Client: The target is a YbjN domain-containing protein from Maritimibacter.

Target sequence: MSRKVIAAVLAILAAPALAQEQKSLESKPLDAPASVQAPMSDRVIASDPQTFVAFFEDAGMPARLTEDTVGDPLVEYRSNGDKMSLFFYDCEDNVDCQAVQFYAGYRAENVTLETINSWNTDRRFVRSYLTDEGVARIEMDVATSNDGLSTGDFDALLELWLDSVVLFEDHIKW

Starting binder: MEKIKITIEFTKEELEELLGDIDPNSKEDRKKVLDFEFDLADETEEILEEKGYVVLPSLSEYKNGKLRFIVEILPRKEDL

Structure prediction before any mutation:
Amino acid sequence: MSRKVIAAVLAILAAPALAQEQKSLESKPLDAPASVQAPMSDRVIASDPQTFVAFFEDAGMPARLTEDTVGDPLVEYRSNGDKMSLFFYDCEDNVDCQAVQFYAGYRAENVTLETINSWNTDRRFVRSYLTDEGVARIEMDVATSNDGLSTGDFDALLELWLDSVVLFEDHIKW
Amino acid sequence: MEKIKITIEFTKEELEELLGDIDPNSKEDRKKVLDFEFDLADETEEILEEKGYVVLPSLSEYKNGKLRFIVEILPRKEDL
């Protein structure tokens, strides 16, 4: 844990009036996206990332479109308050993407390759791996092509993903 | 109810000290930052909940090599 995080938490605990006067680190708050009524859509399409934003918003999950480090689309959404990310792959010049990837990563102590292998042996759909830095990751890739997926099919995939997040966290004792 | 806002910022140099060099042309390196964002949210929530706070959803923004992380909590009843 960064010393900045620990210090910020401890400073709150030391001052009874911190709520009104807690010093921020000079940055303005993150911009809230404007509330935008998304068009009705019965499909999600990786080449049109806004279709995913609309899907998440319609499902009651706040979402916004942003970019990853290479300029490809990235959709951030919230599930029960937790920020989640949907990456876009197989893009051409940062557009016309052909796949999306549900993603999560956990810096968990004591996760071994055996732990990862047992997950992959016992589970369908969601693959896991361990990075050289000791991060346990799970990913689920979904191709949409330019025909897209129905929102009903994507909803089933999202449910599989969210269930898998819970199961994986239990599997690695998170 | 009045919220308490905690803002934590990491400069490019601070993030790279923690995570190693972050290549802006690597999608993989965005995942390294995202892994850190999740770890921050999880650990911050754990610390604050152990102290009795109700922790609201965190927000984070990674832009231009800098990370801004915001968590909001509700006052504890014993602090009112």

Consultant: All structures and binding outcomes here are predictions, unsupported by experiment.

Client: What does the first trial, S60D in the binder's second strand, do?

Consultant: It is predicted to be neutral, so the parent sequence, meaning the best design so far, stays. Serine hydrogen-bonds to target K83. Aspartate could plausibly pair with that lysine, but the variant cannot be placed reliably.

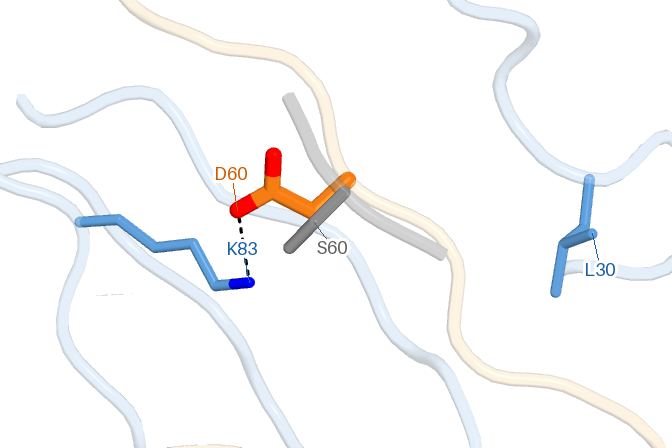
S60D with target L30 and K83, showing the old side chain in gray, the new in orange and target residues in blue. Here and below, any dashes link polar atoms that lie close in one sampled model; the description keeps to bonds found in a majority of the models.

Client: What about T7Y with K27W?

Consultant: The pair ranks lower and is dropped. In the binder's first strand, T7 has no lasting contact, whereas K27, in its second helix, forms salt bridges with target D68 and D72 and hydrogen-bonds to the F88 backbone. Losing that charge probably hurts, though the changes are not separated and the new geometry is uncertain.

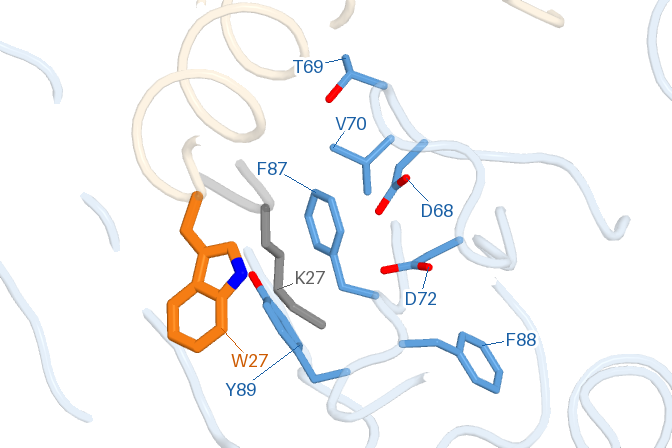
K27W with target D68, D72, F87, F88 and Y89.

Client: And K27L alone?

Consultant: It is predicted to be damaging, so lysine stays. There is no dependable model of this complex, but leucine offers only hydrocarbon, suggesting that this acidic site needs lysine's charged tip as well as its packing.

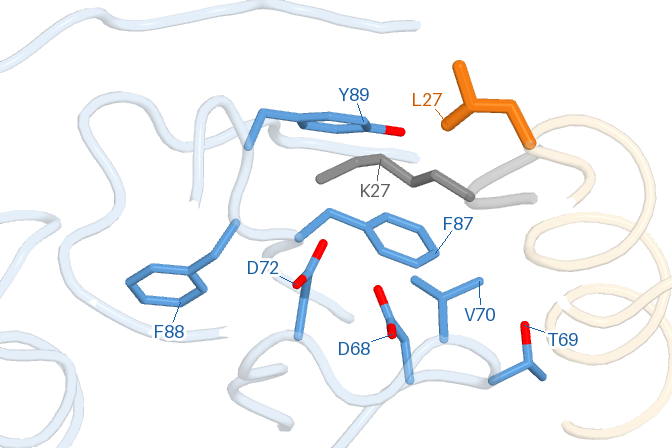
K27L with target D68, V70, D72 and Y89.

Client: How do K5Q and E28L fare?

Consultant: They rank higher and enter the parent sequence. Binder position 5, in the first strand, grazes target Q22 either way. In the second helix, position 28 trades a salt bridge with target R137 for a backbone hydrogen bond. The binder shifts, bringing its F38 against target K83 and M84, while its R30 and D35 lose salt bridges. Neither change can be credited alone.

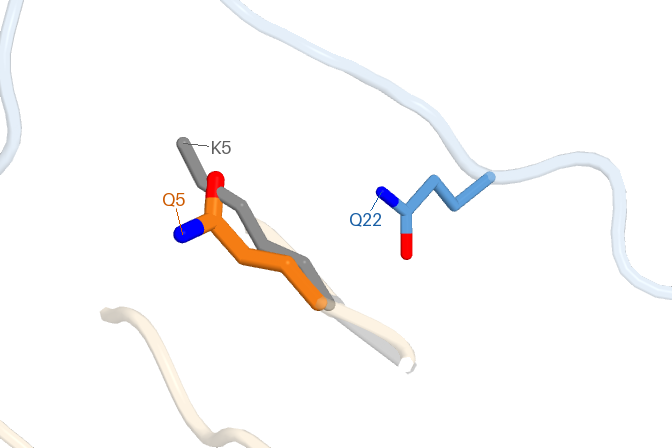
K5Q with target Q22, the old binder overlaid on the new pose.

Client: What happens with I4K?

Consultant: It gives a poorer predicted binder and is discarded. In the parent sequence, this first-strand isoleucine only brushes target Q22, and the variant's placement is unclear, so contacts do not explain the loss.

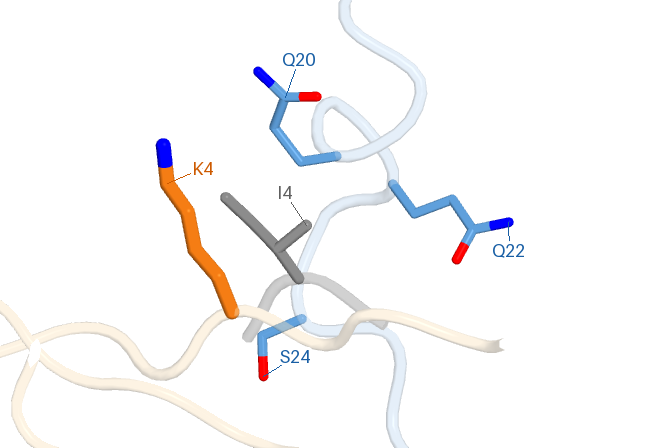
I4K with target Q20, Q22 and S24.

Client: And K32D with D35M, both in the second helix?

Consultant: Together they are predicted to be deleterious, and neither is kept. Binder K32 forms a salt bridge with target E133, and binder D35 hydrogen-bonds to target Y103. The new arrangement is uncertain, but aspartate at 32 could repel E133, and methionine would be a poor hydrogen-bond partner.

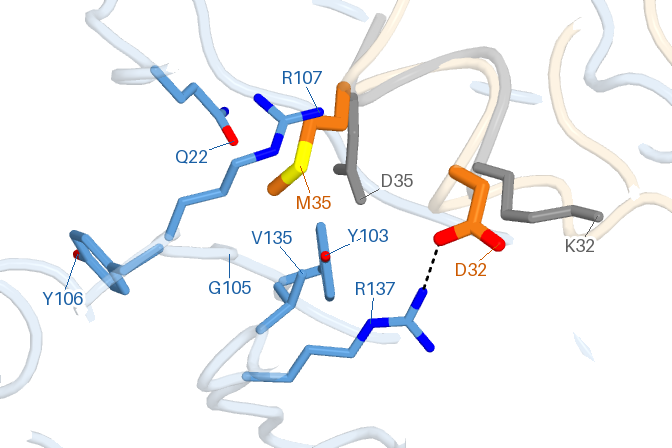
D35M and K32D with target Y103, G105, V135 and R137.

Client: What comes of F10M with I47S?

Consultant: They are predicted to be tolerated, leaving the parent sequence unchanged. Binder F10, in the first strand, lacks a steady partner, and methionine just reaches target V9. Serine gives up the second helix's contact between I47 and target L13, while binder F36 gains one with target M1. These differences may offset each other.

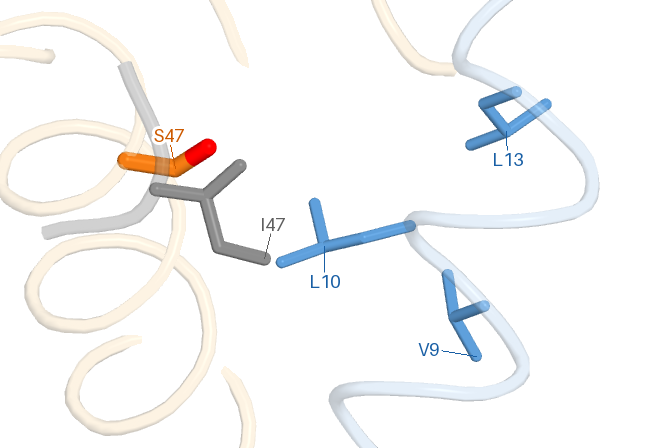
I47S with target V9, L10 and L13.

Client: How about E43F and D79Y?

Consultant: This variant is inferior by the score and is set aside. Binder E43, in the second helix, rests against target M1, while loop residue D79 skims target Q20. Both acids become bulky aromatics, but without a trustworthy pose the cause remains open.

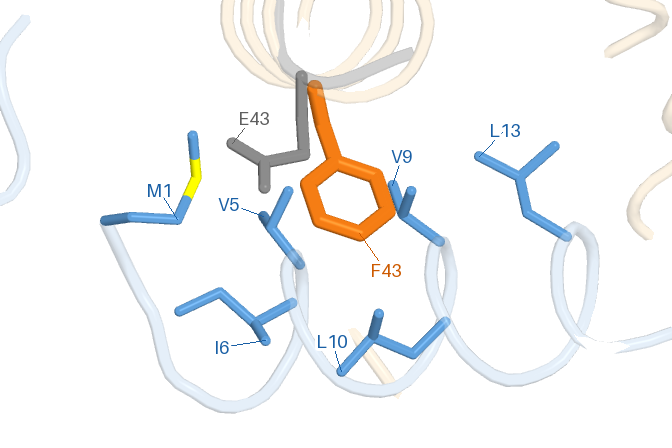
E43F with target M1, V5 and V9, the variant overlaid on the earlier design's pose.

Client: What do Q5E and K63N do?

Consultant: They rank about level with the parent sequence and are not adopted. Glutamate lies against target L25, where glutamine only grazes target Q22. Binder position 63, in the second strand, has no persistent contact with either side chain. The added packing apparently matters little.

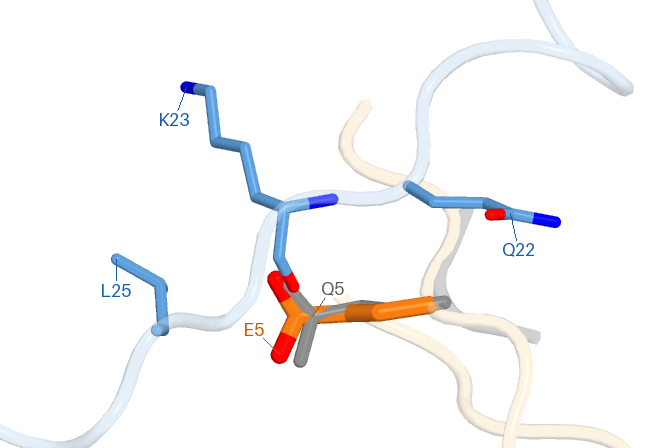
Q5E with target Q22, K23 and L25.

Client: And D42Q with L59D?

Consultant: The combination is predicted to be advantageous and is carried forward. In the binder's second strand, a scarcely engaged leucine becomes an aspartate forming salt bridges with target R64, R78 and K83, despite nearby E76. In the second helix, glutamine removes a negative charge close to target D82 and lightly meets W174. Binder D35 also regains its salt bridge with target R137. Both changes plausibly improve charge matching, though their shares are unknown.

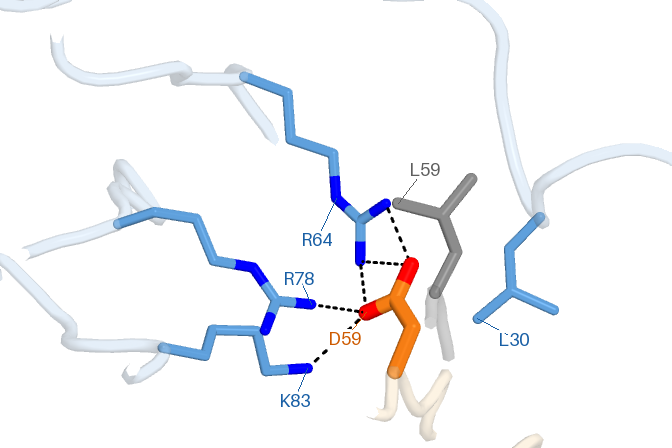
L59D with target L30, R64, R78 and K83.

Client: What about D35L by itself?

Consultant: It is predicted to be severely damaging, so aspartate remains. Binder D35 hydrogen-bonds to target Y103 and pairs with R137, and leucine's side chain can do neither. The variant has no reliable pose, but this result and the earlier trial containing D35M both fit a need for the carboxylate.

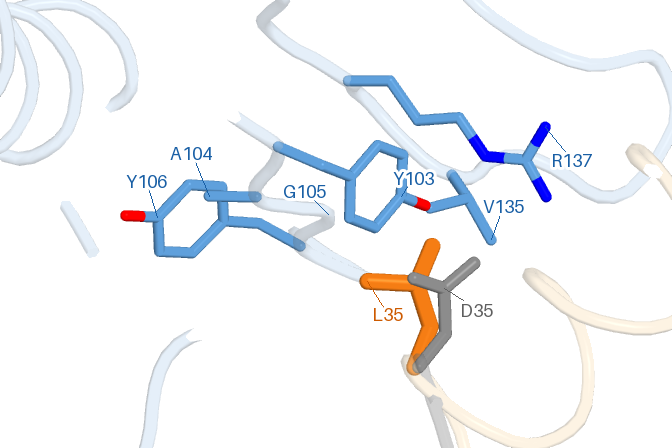
D35L with target Y103, V135 and R137, the variant overlaid on the earlier design's pose.

Client: What does L28E, restoring the starting residue, do?

Consultant: It yields a far better predicted binder, which becomes the parent sequence. Leucine by now hardly reaches target R137, whereas glutamate forms a salt bridge with it. Binder D39 also gains one with target R107. The earlier gain may therefore have come despite E28L, although the surrounding sequence now differs.

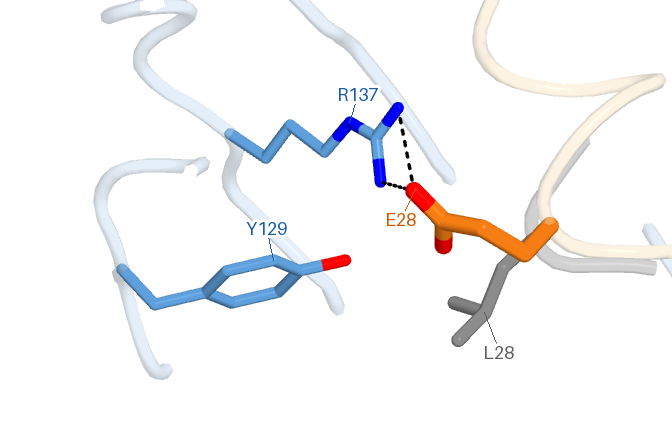
L28E with target Y129 and R137.

Client: And its neighbour, D29A?

Consultant: It is predicted to be beneficial and is retained. Neither side chain contacts the target steadily, so direct interactions do not explain it. The binder shifts, its K27 meeting target V70 and its K32 pairing with target E133. Alanine might act indirectly by favoring the helix.

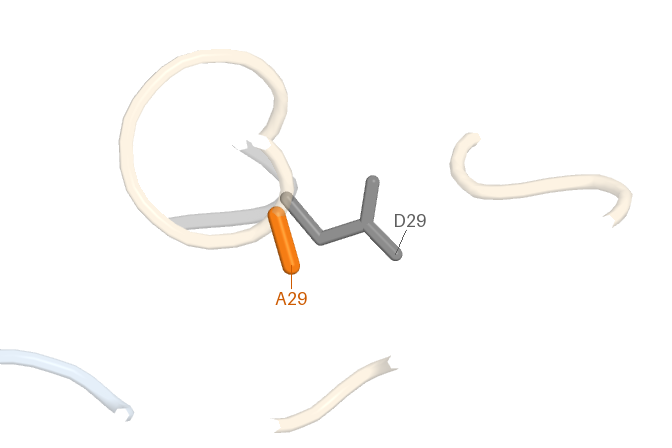
D29A, with no target residue close enough to draw.

Client: How does R68E fare?

Consultant: It is about equal by the score, so arginine stays. In the binder's third strand, R68 only brushes target E26, and glutamate finds no steady partner. Binder D59 loses its salt bridge with target R78, apparently at little cost.

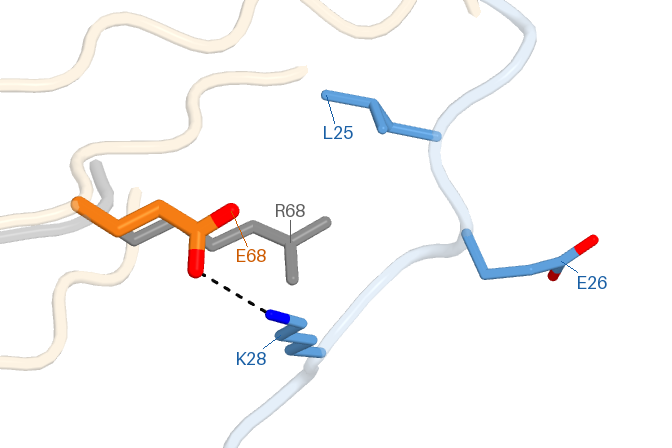
R68E with target L25, E26 and K28.

Client: What about K27E with D59K?

Consultant: The pair ranks far lower and is rejected. Binder E27 contacts target Y89 but lacks the salt bridges to D68 and D72, which binder R30 takes over. Binder K59 loses the pairing with target R64, R78 and K83. Each reversal puts a charge near like charges, so both probably contribute.

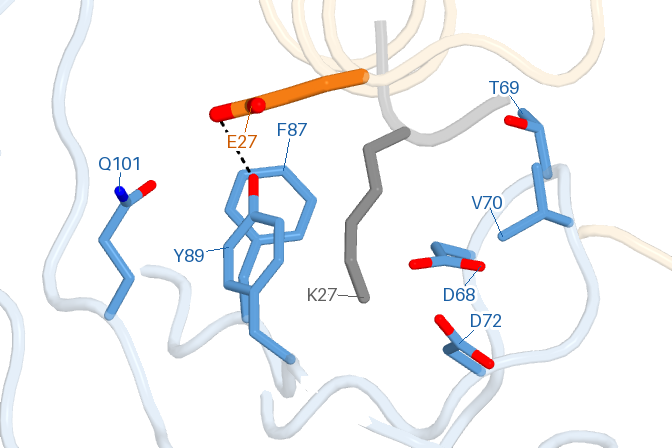
K27E with target D68, D72 and Y89.

Client: Which design is best overall?

Consultant: The one carrying K5Q, D29A, D42Q and L59D, which ranks far higher than the start and has a confidently predicted interface: MEKIQITIEFTKEELEELLGDIDPNSKEARKKVLDFEFDLAQETEEILEEKGYVVLPSDSEYKNGKLRFIVEILPRKEDL

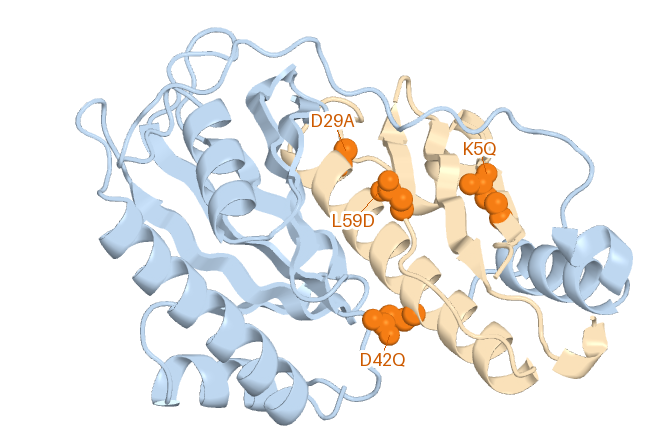
The final complex, with the target pale blue, the binder pale orange and side chains differing from the start as orange spheres.

Client: What does this target want from a binder?

Consultant: The predictions favor charges matched to each local patch: lysine at binder position 27 for target D68 and D72, glutamate at 28 for target R137, and aspartate at 35 for target Y103 and R137. Single changes support each of these, as well as alanine at 29. Aspartate at 59, facing target R64, R78 and K83, and neutral glutamine at 42 also look favorable, though only from paired changes.

The modelled interface also rests on positions left unvaried. Binder K31 pairs with target E139, binder L34 and F38 cover target aromatics, and binder I6, I8 and L48 meet the target's hydrophobic N-terminal helix.

The predictions disfavor hydrophobic replacements at binder positions 27 and 35, lysine at 4, and reversing the charges at 27 and 59 together.